# Editing a minibinder against an OmpR/PhoB-type domain

A methionine at the very start of the chain marks this binding site. It begins a β-strand in the target, an OmpR/PhoB-type domain-containing protein from an Actinomycetes bacterium. The end of a helix and several loops complete the surface.

Target sequence: MQMDLSQHTFTIDGKTVALTNTEFQFLQLLMENPQRVFSRNQILEAIGVMKGLGTDHIVDSHASRLRTKIRANGGPEVIAVIRSVGFRLADPLPTEV

Starting minibinder, 63 residues: SPPKRIVYDLKARGVFLEDDDFIVAYHLKTGITVVVPKIDDVRESYRRAYRLMMRRVREYLNQ

Structure prediction before any mutation:
């Protein structure tokens, strides 16, 4: 699965998958920072959506649409929700100390 | 500078970020990160990043 940022394309197994601009920006934020957890406010800022315009569910809707599009095209689960904190790129659980 | 391409490779358990000069490889499980310079053969540049990342991961896990 890859993003080409110069061509603004997203591909799974060599096949182009259409994303909206804001879906692309959301996925790009997570993939550029694979170990960071982003709050909903940080994601809204990164995708250019002003807070306070009925925005509470926009990020969750984008995550849901992304998961659906990626799964429909045979892609892995790449979006993890960290309850009460935000979203990150999905990762296997760390080994406990 | 921002990356040109981002590759999520589940088999490698890694994310690869390519800009004009470097490839950065992140290992998803360990968080180990390496940077290699790009050479003219971009495919070989990715192989070098992968090999270095996996060497560092093996050293970290120290079985």
């Amino acid at each position: 699965m890859q993003m080409d940022l110069s061509q603004h394309t997203f591909t799974i197994d060599g096949k182009t998958v259409a994303l909206t601009n804001t879906e692309f920006q959301f996925l790009q934020l997570l993939m550029e920072n694979p170990q960071r957890v982003f709050s909903r406010n940080q994601i809204l800022e990164a995708i250019g959506v002003m807070k306070g315009l009925g925005t509470d569910h926009i990020v969750d809707s984008h995550a849901s649409r992304l998961r659906t599009k990626i799964r429909a095209n045979g892609g892995p689960e790449v979006i993890a929700v960290i309850r009460s904190v935000g979203f990150r790129l999905a990762d296997p659980l760390p080994t406990e100390v | 500078s921002p990356p040109k391409r981002i590759v999520y490779d589940l088999k490698a358990r890694g994310v690869f970020l390519e800009d004009d000069d470097f490839i950065v490889a992140y290992h998803l499980k360990t968080g180990i990160t390496v940077v290699v310079p790009k050479i003219d053969d971009v495919r070989e540049s990715y192989r070098r990043a992968y090999r270095l990342m996996m060497r560092r991961v093996r050293e970290y896990l120290n079985q």

The binder's first strand pairs with the target's, with backbone hydrogen bonds running from binder Lys4, Ile6 and Tyr8 to target Leu5, Met3 and Met1, respectively. Each step edits the best design so far and is compared with it. All structures here are predicted, and every binding outcome is computed from them rather than measured.

## Step 1: K4Y

K4Y leaves predicted binding essentially unchanged. Tyrosine keeps this strand position's backbone hydrogen bond with target Leu5, which needs no particular side chain. Binder Pro3 loses its packing against target Leu5 and Glu32, and the edit is not kept.

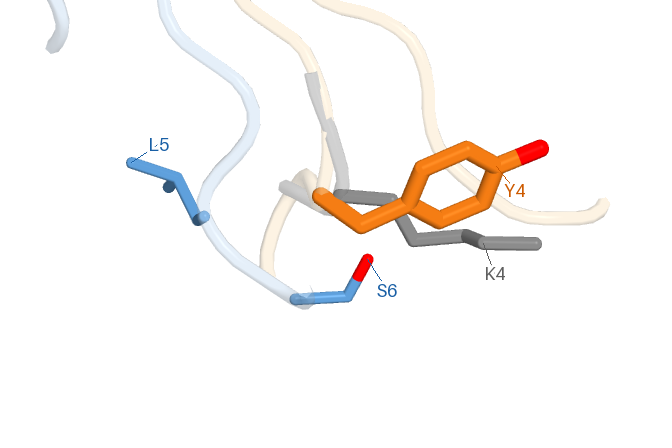
K4Y beside target Leu5 and Ser6, with the old side chain gray, the new one orange and target residues blue. Here and below, any dashes link polar atoms that lie close in one sampled model; the discussion ignores those that don't recur across predictions.

## Step 2: I6L

With I6L, predicted binding is about the same. Leucine preserves the backbone bond and the packing against target Leu5, Met31 and Glu32, and also touches Met3 and Gln28. A hydrogen bond to target Gln35 shifts from binder Gly31 to Leu28. The extra contacts bring no clear benefit, so Ile6 stays.

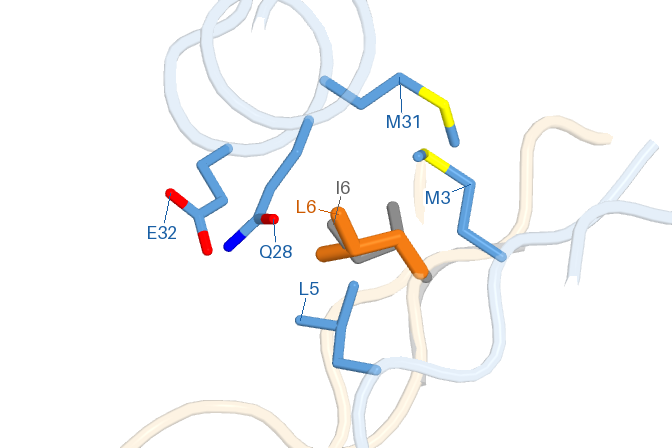
I6L among target Met3, Leu5, Gln28, Met31 and Glu32.

## Step 3: Y8G

Y8G is expected to be a much weaker binder. Tyr8 rests against target Met1, Pro76, Val78 and Leu89, whereas the variant cannot be placed reliably. Glycine probably leaves that hydrophobic patch uncovered and loosens the strand.

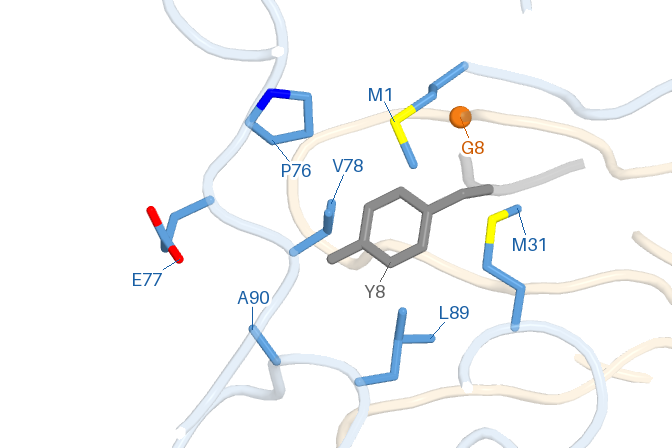
Y8G laid onto the earlier pose, near target Met1, Pro76, Val78 and Leu89.

## Step 4: R5E+K29L

R5E+K29L sharply reduces predicted binding. Binder Arg5 forms a salt bridge with target Asp4, and the loop backbone at Lys29 bonds to target Asp91. The variant has no dependable pose. Glutamate may repel Asp4, but the two edits' effects cannot be separated.

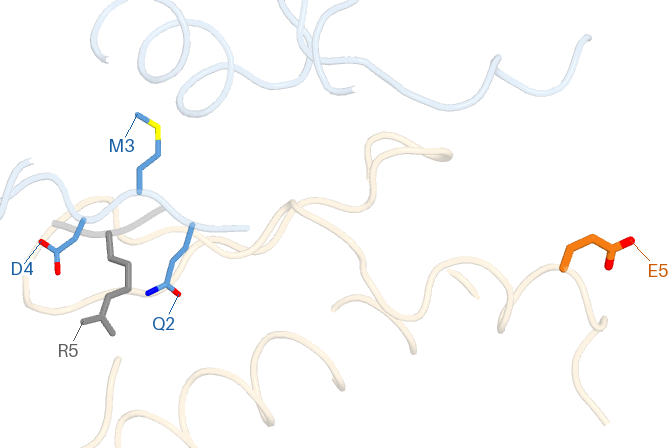
R5E on the earlier pose, beside target Gln2, Met3 and Asp4.

## Step 5: V15N

Predicted binding falls steeply with V15N. Val15, on the binder's second strand, only grazes target Met31, Pro34 and Leu89, yet replacing it makes the docking uncertain. Polar asparagine may suit neither these greasy neighbours nor the strand itself.

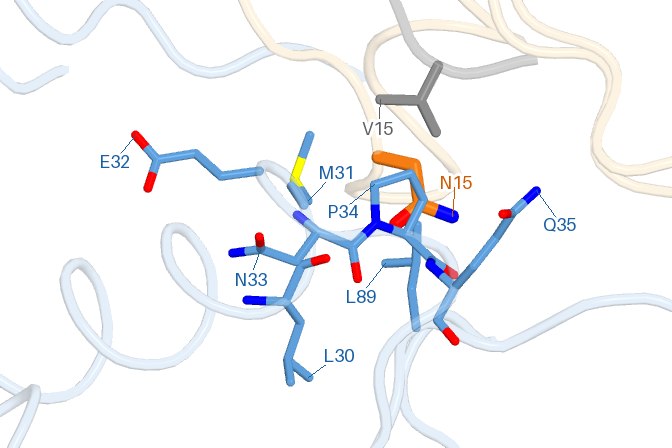
V15N on the earlier pose, near target Met31, Pro34 and Leu89.

## Step 6: I6T

I6T gives a far weaker predicted binder, with no trustworthy placement. Threonine branches like isoleucine but is smaller and polar. Since leucine is tolerated, the surface around target Leu5 and Met31 seems to require hydrophobic bulk.

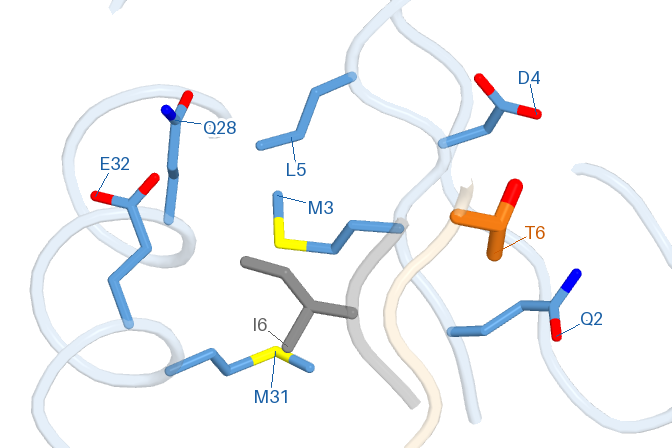
I6T on the earlier pose, near target Met3, Leu5, Met31 and Glu32.

## Step 7: L10S

L10S greatly improves predicted binding and is carried forward. Leucine in this binder loop only brushes target Pro76, while serine sits against both Pro76 and Pro92. The smaller residue may let the loop settle closer. The gain comes even though binder Gly31 loses its hydrogen bond to target Gln35.

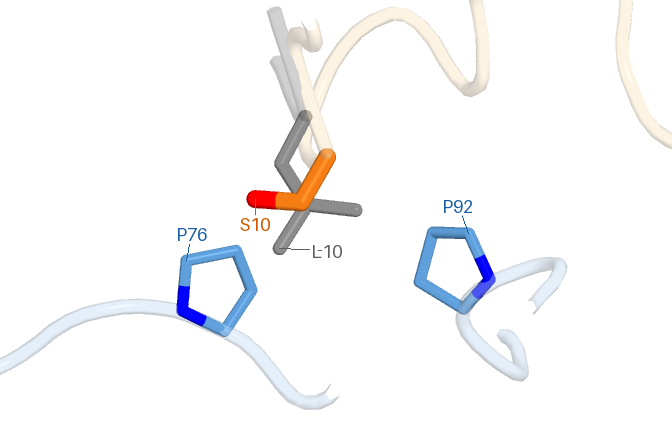
L10S beside target Pro76 and Pro92.

## Step 8: R5N+Y8R

R5N+Y8R is expected to bind far more weakly, and no reliable complex emerges. In the best design so far, Arg5 makes only glancing contact, but Tyr8 covers its hydrophobic patch, reaches target Pro92 and hydrogen-bonds to the backbone of target Ala90. Putting a charge there is plausibly costly, though R5N may contribute.

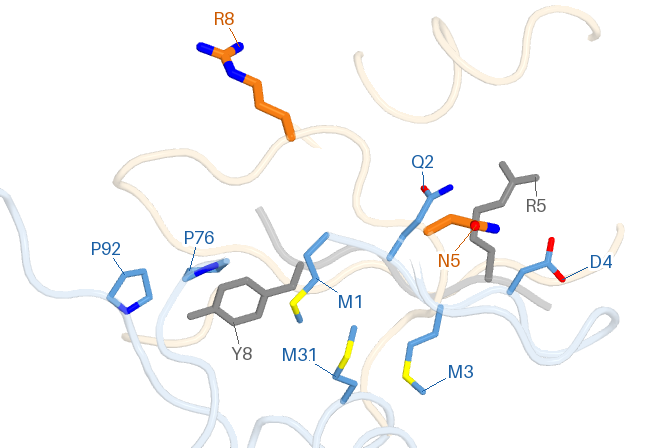
R5N+Y8R on the earlier pose, near target Met1, Asp4, Pro76 and Pro92.

## Step 9: P3I

Predicted binding improves with P3I, which joins L10S in the best design so far. Isoleucine meets target Leu5 and Glu32 from the binder's opening loop, just as proline does, but its larger hydrophobic surface may fit them better. Elsewhere, binder Arg13 gains contact with target Leu93.

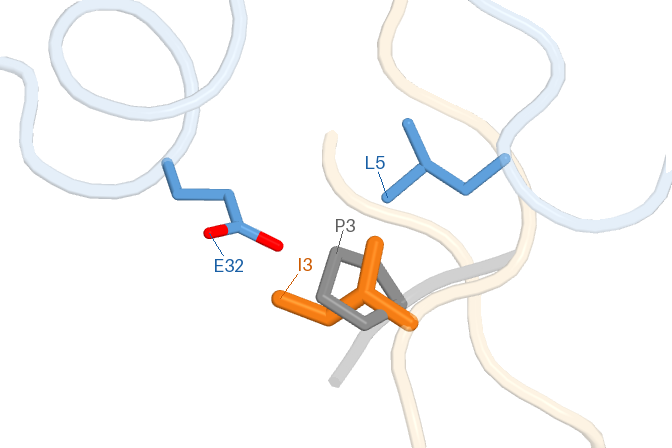
P3I beside target Leu5 and Glu32.

## Step 10: D9A

D9A greatly reduces predicted binding. Neither residue at this first-strand position holds a steady target contact, and binder Arg13 even gains a hydrogen bond to the backbone of target Leu93. The contacts do not explain the loss.

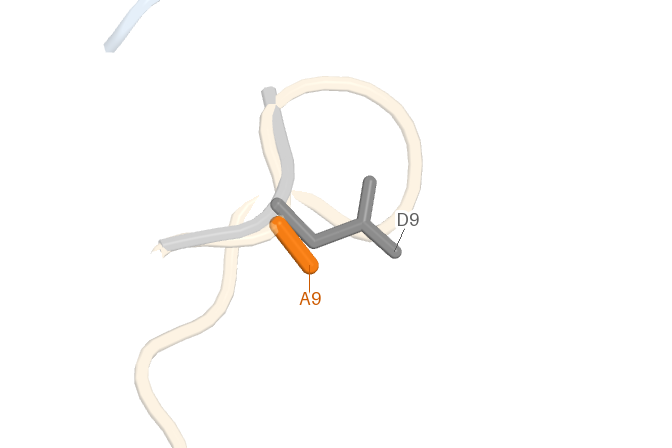
D9A, with no target residue close enough to draw.

## Step 11: I3K

I3K is expected to be a weaker binder. Lysine still lies against target Glu32 but gives up Leu5. Its positive charge apparently cannot make up for the missing hydrophobic contact.

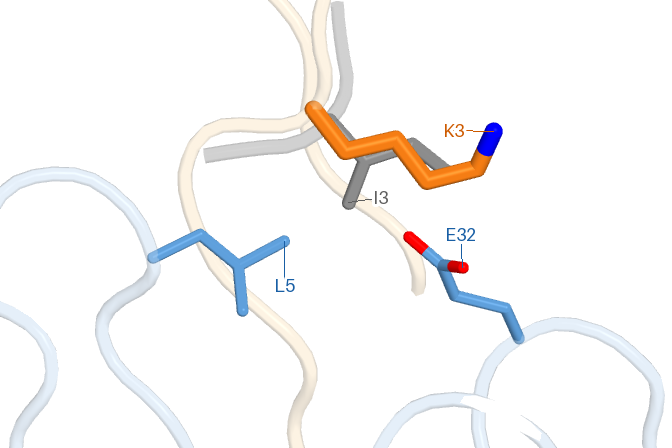
I3K beside target Leu5 and Glu32.

## Step 12: R5I

With R5I, predicted binding drops sharply. Arg5 pairs with target Asp4 in the best design so far, while the variant finds no convincing pose. Isoleucine removes the charge and adds branching next to the backbone, and either could matter.

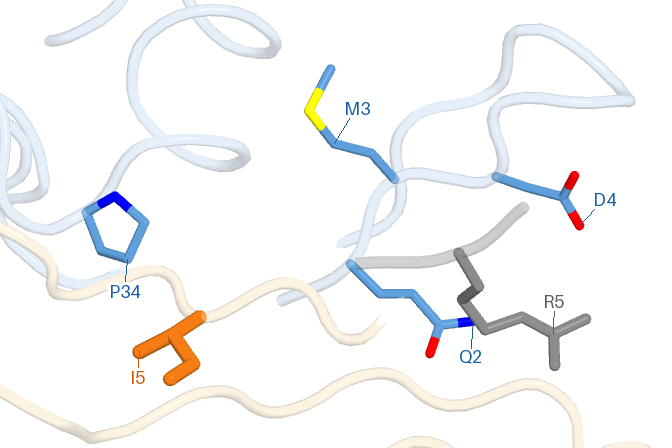
R5I on the earlier pose, near target Gln2, Met3, Asp4 and Pro34.

## Step 13: I3A

I3A reduces predicted binding. Alanine scarcely reaches target Leu5 and Glu32, both of which isoleucine rests against. Together with I3K, this suggests that binder position 3 benefits from both size and hydrophobicity.

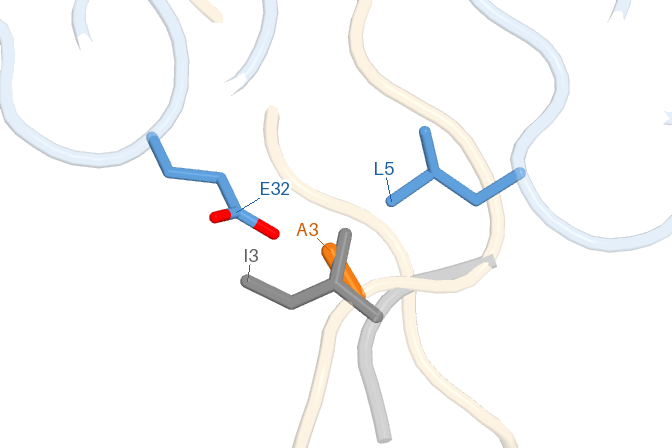
I3A beside target Leu5 and Glu32.

## Step 14: R13W+L28K

R13W+L28K makes a much weaker predicted binder, whose placement is uncertain. Before the edits, second-strand Arg13 forms a salt bridge with target Asp91 and touches Leu93, while the binder's loop residue Leu28 also leans on Asp91. Losing that arrangement is a likely cause, but neither edit is tested alone.

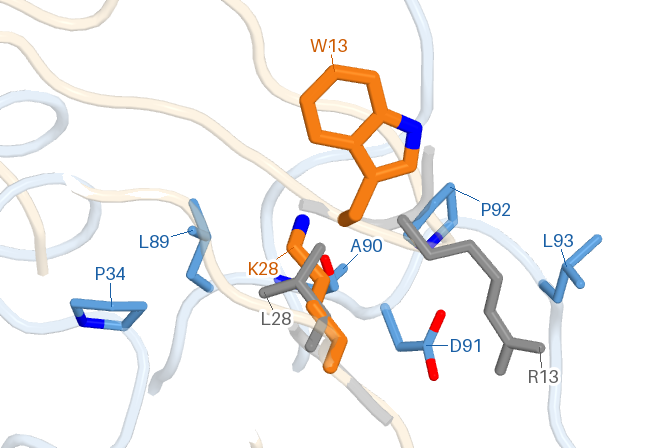
R13W+L28K on the earlier pose, near target Asp91, Pro92 and Leu93.

## Step 15: R5M

Predicted binding holds roughly steady with R5M, so Arg5 stays. Methionine trades the salt bridge for packing against target Gln2 and Asp4. The charge therefore looks replaceable, which points to shape as isoleucine's problem.

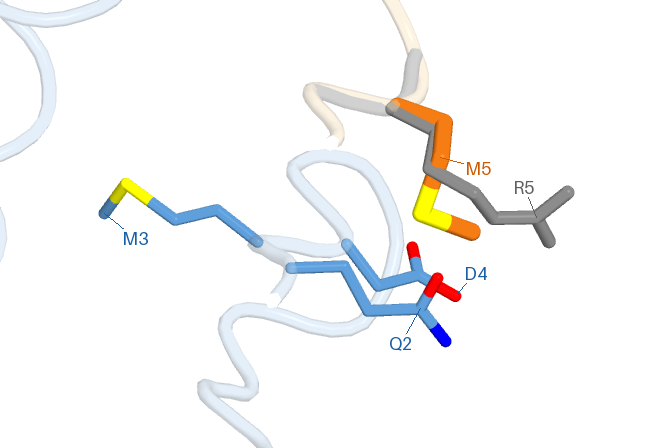
R5M beside target Gln2, Met3 and Asp4.

## Step 16: R5Q

R5Q is expected to weaken binding. Glutamine touches and hydrogen-bonds to target Gln2 but no longer engages Asp4. Arginine and methionine both reach Asp4, so that contact may matter more than the new bond.

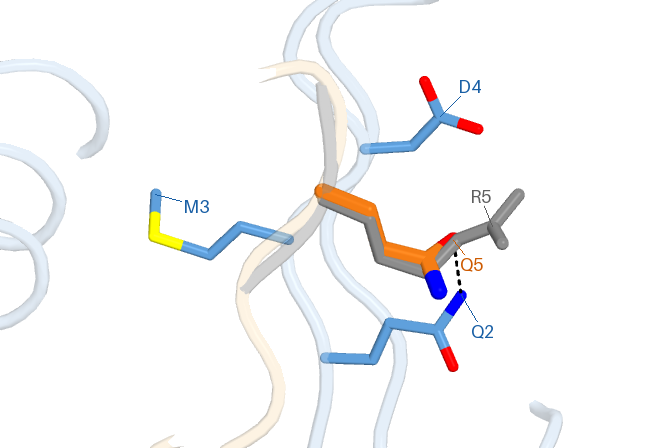
R5Q beside target Gln2, Met3 and Asp4.

## Step 17: L17Q+D19Y

L17Q+D19Y is expected to be a stronger binder, and both edits are kept. Where second-strand Leu17 simply rests on target Glu32, glutamine hydrogen-bonds to the backbone of Met31 and Glu32, at the end of the target's helix. Binder loop position 19 has no steady contact before or after. The new bonds are a plausible explanation, since helix ends expose unpaired backbone groups, but the gain belongs to the pair.

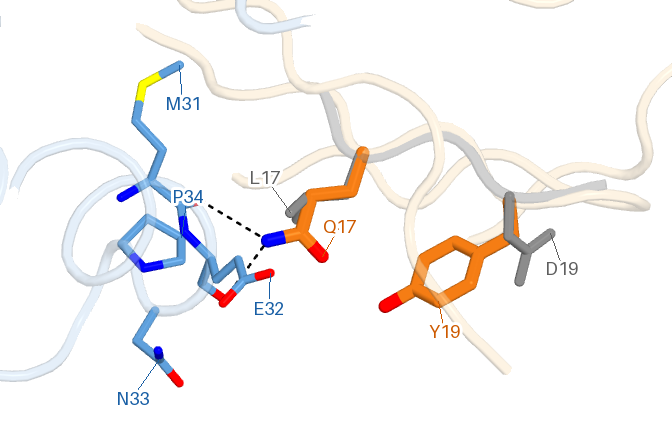
L17Q+D19Y with target Met31, Glu32, Asn33 and Pro34.

## The resulting design: P3I+L10S+L17Q+D19Y

The best design overall carries these four edits. Its interface is modelled with confidence, and its predicted binding is far stronger than the starting design's.

Final sequence: SPIKRIVYDSKARGVFQEYDDFIVAYHLKTGITVVVPKIDDVRESYRRAYRLMMRRVREYLNQ

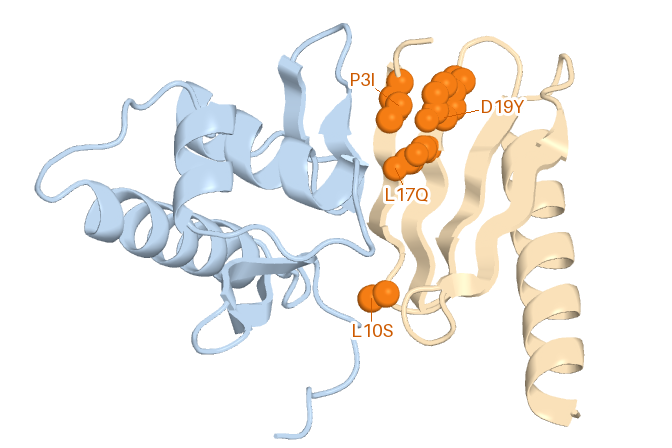
The final complex, with the target pale blue, the binder pale orange and the side chains of P3I+L10S+L17Q+D19Y as orange spheres.

## What this target wants from a binder

The predictions favor a binder strand that pairs with the backbone of target Met1, Met3 and Leu5 and covers the hydrophobic surface alongside. That means tyrosine at binder position 8, isoleucine or leucine at 6, and isoleucine in the loop at 3. Position 4 accepts lysine or tyrosine, while position 5 does best with a long, flexible side chain that reaches target Asp4, either arginine or methionine.

Beyond that strand, they favor a small serine at binder position 10 against target Pro76 and Pro92, and valine at 15 near target Pro34. With less certainty, because the evidence comes from paired edits, they also favor binder Gln17 at the target's helix end together with Tyr19, and binder Arg13 and Leu28 around target Asp91.

They argue against stripping the ring from binder position 8, small polar residues at 6 or 15, alanine or lysine at 3, and isoleucine or glutamine at 5. They also favor keeping binder Asp9, even though it has no steady contact with the target.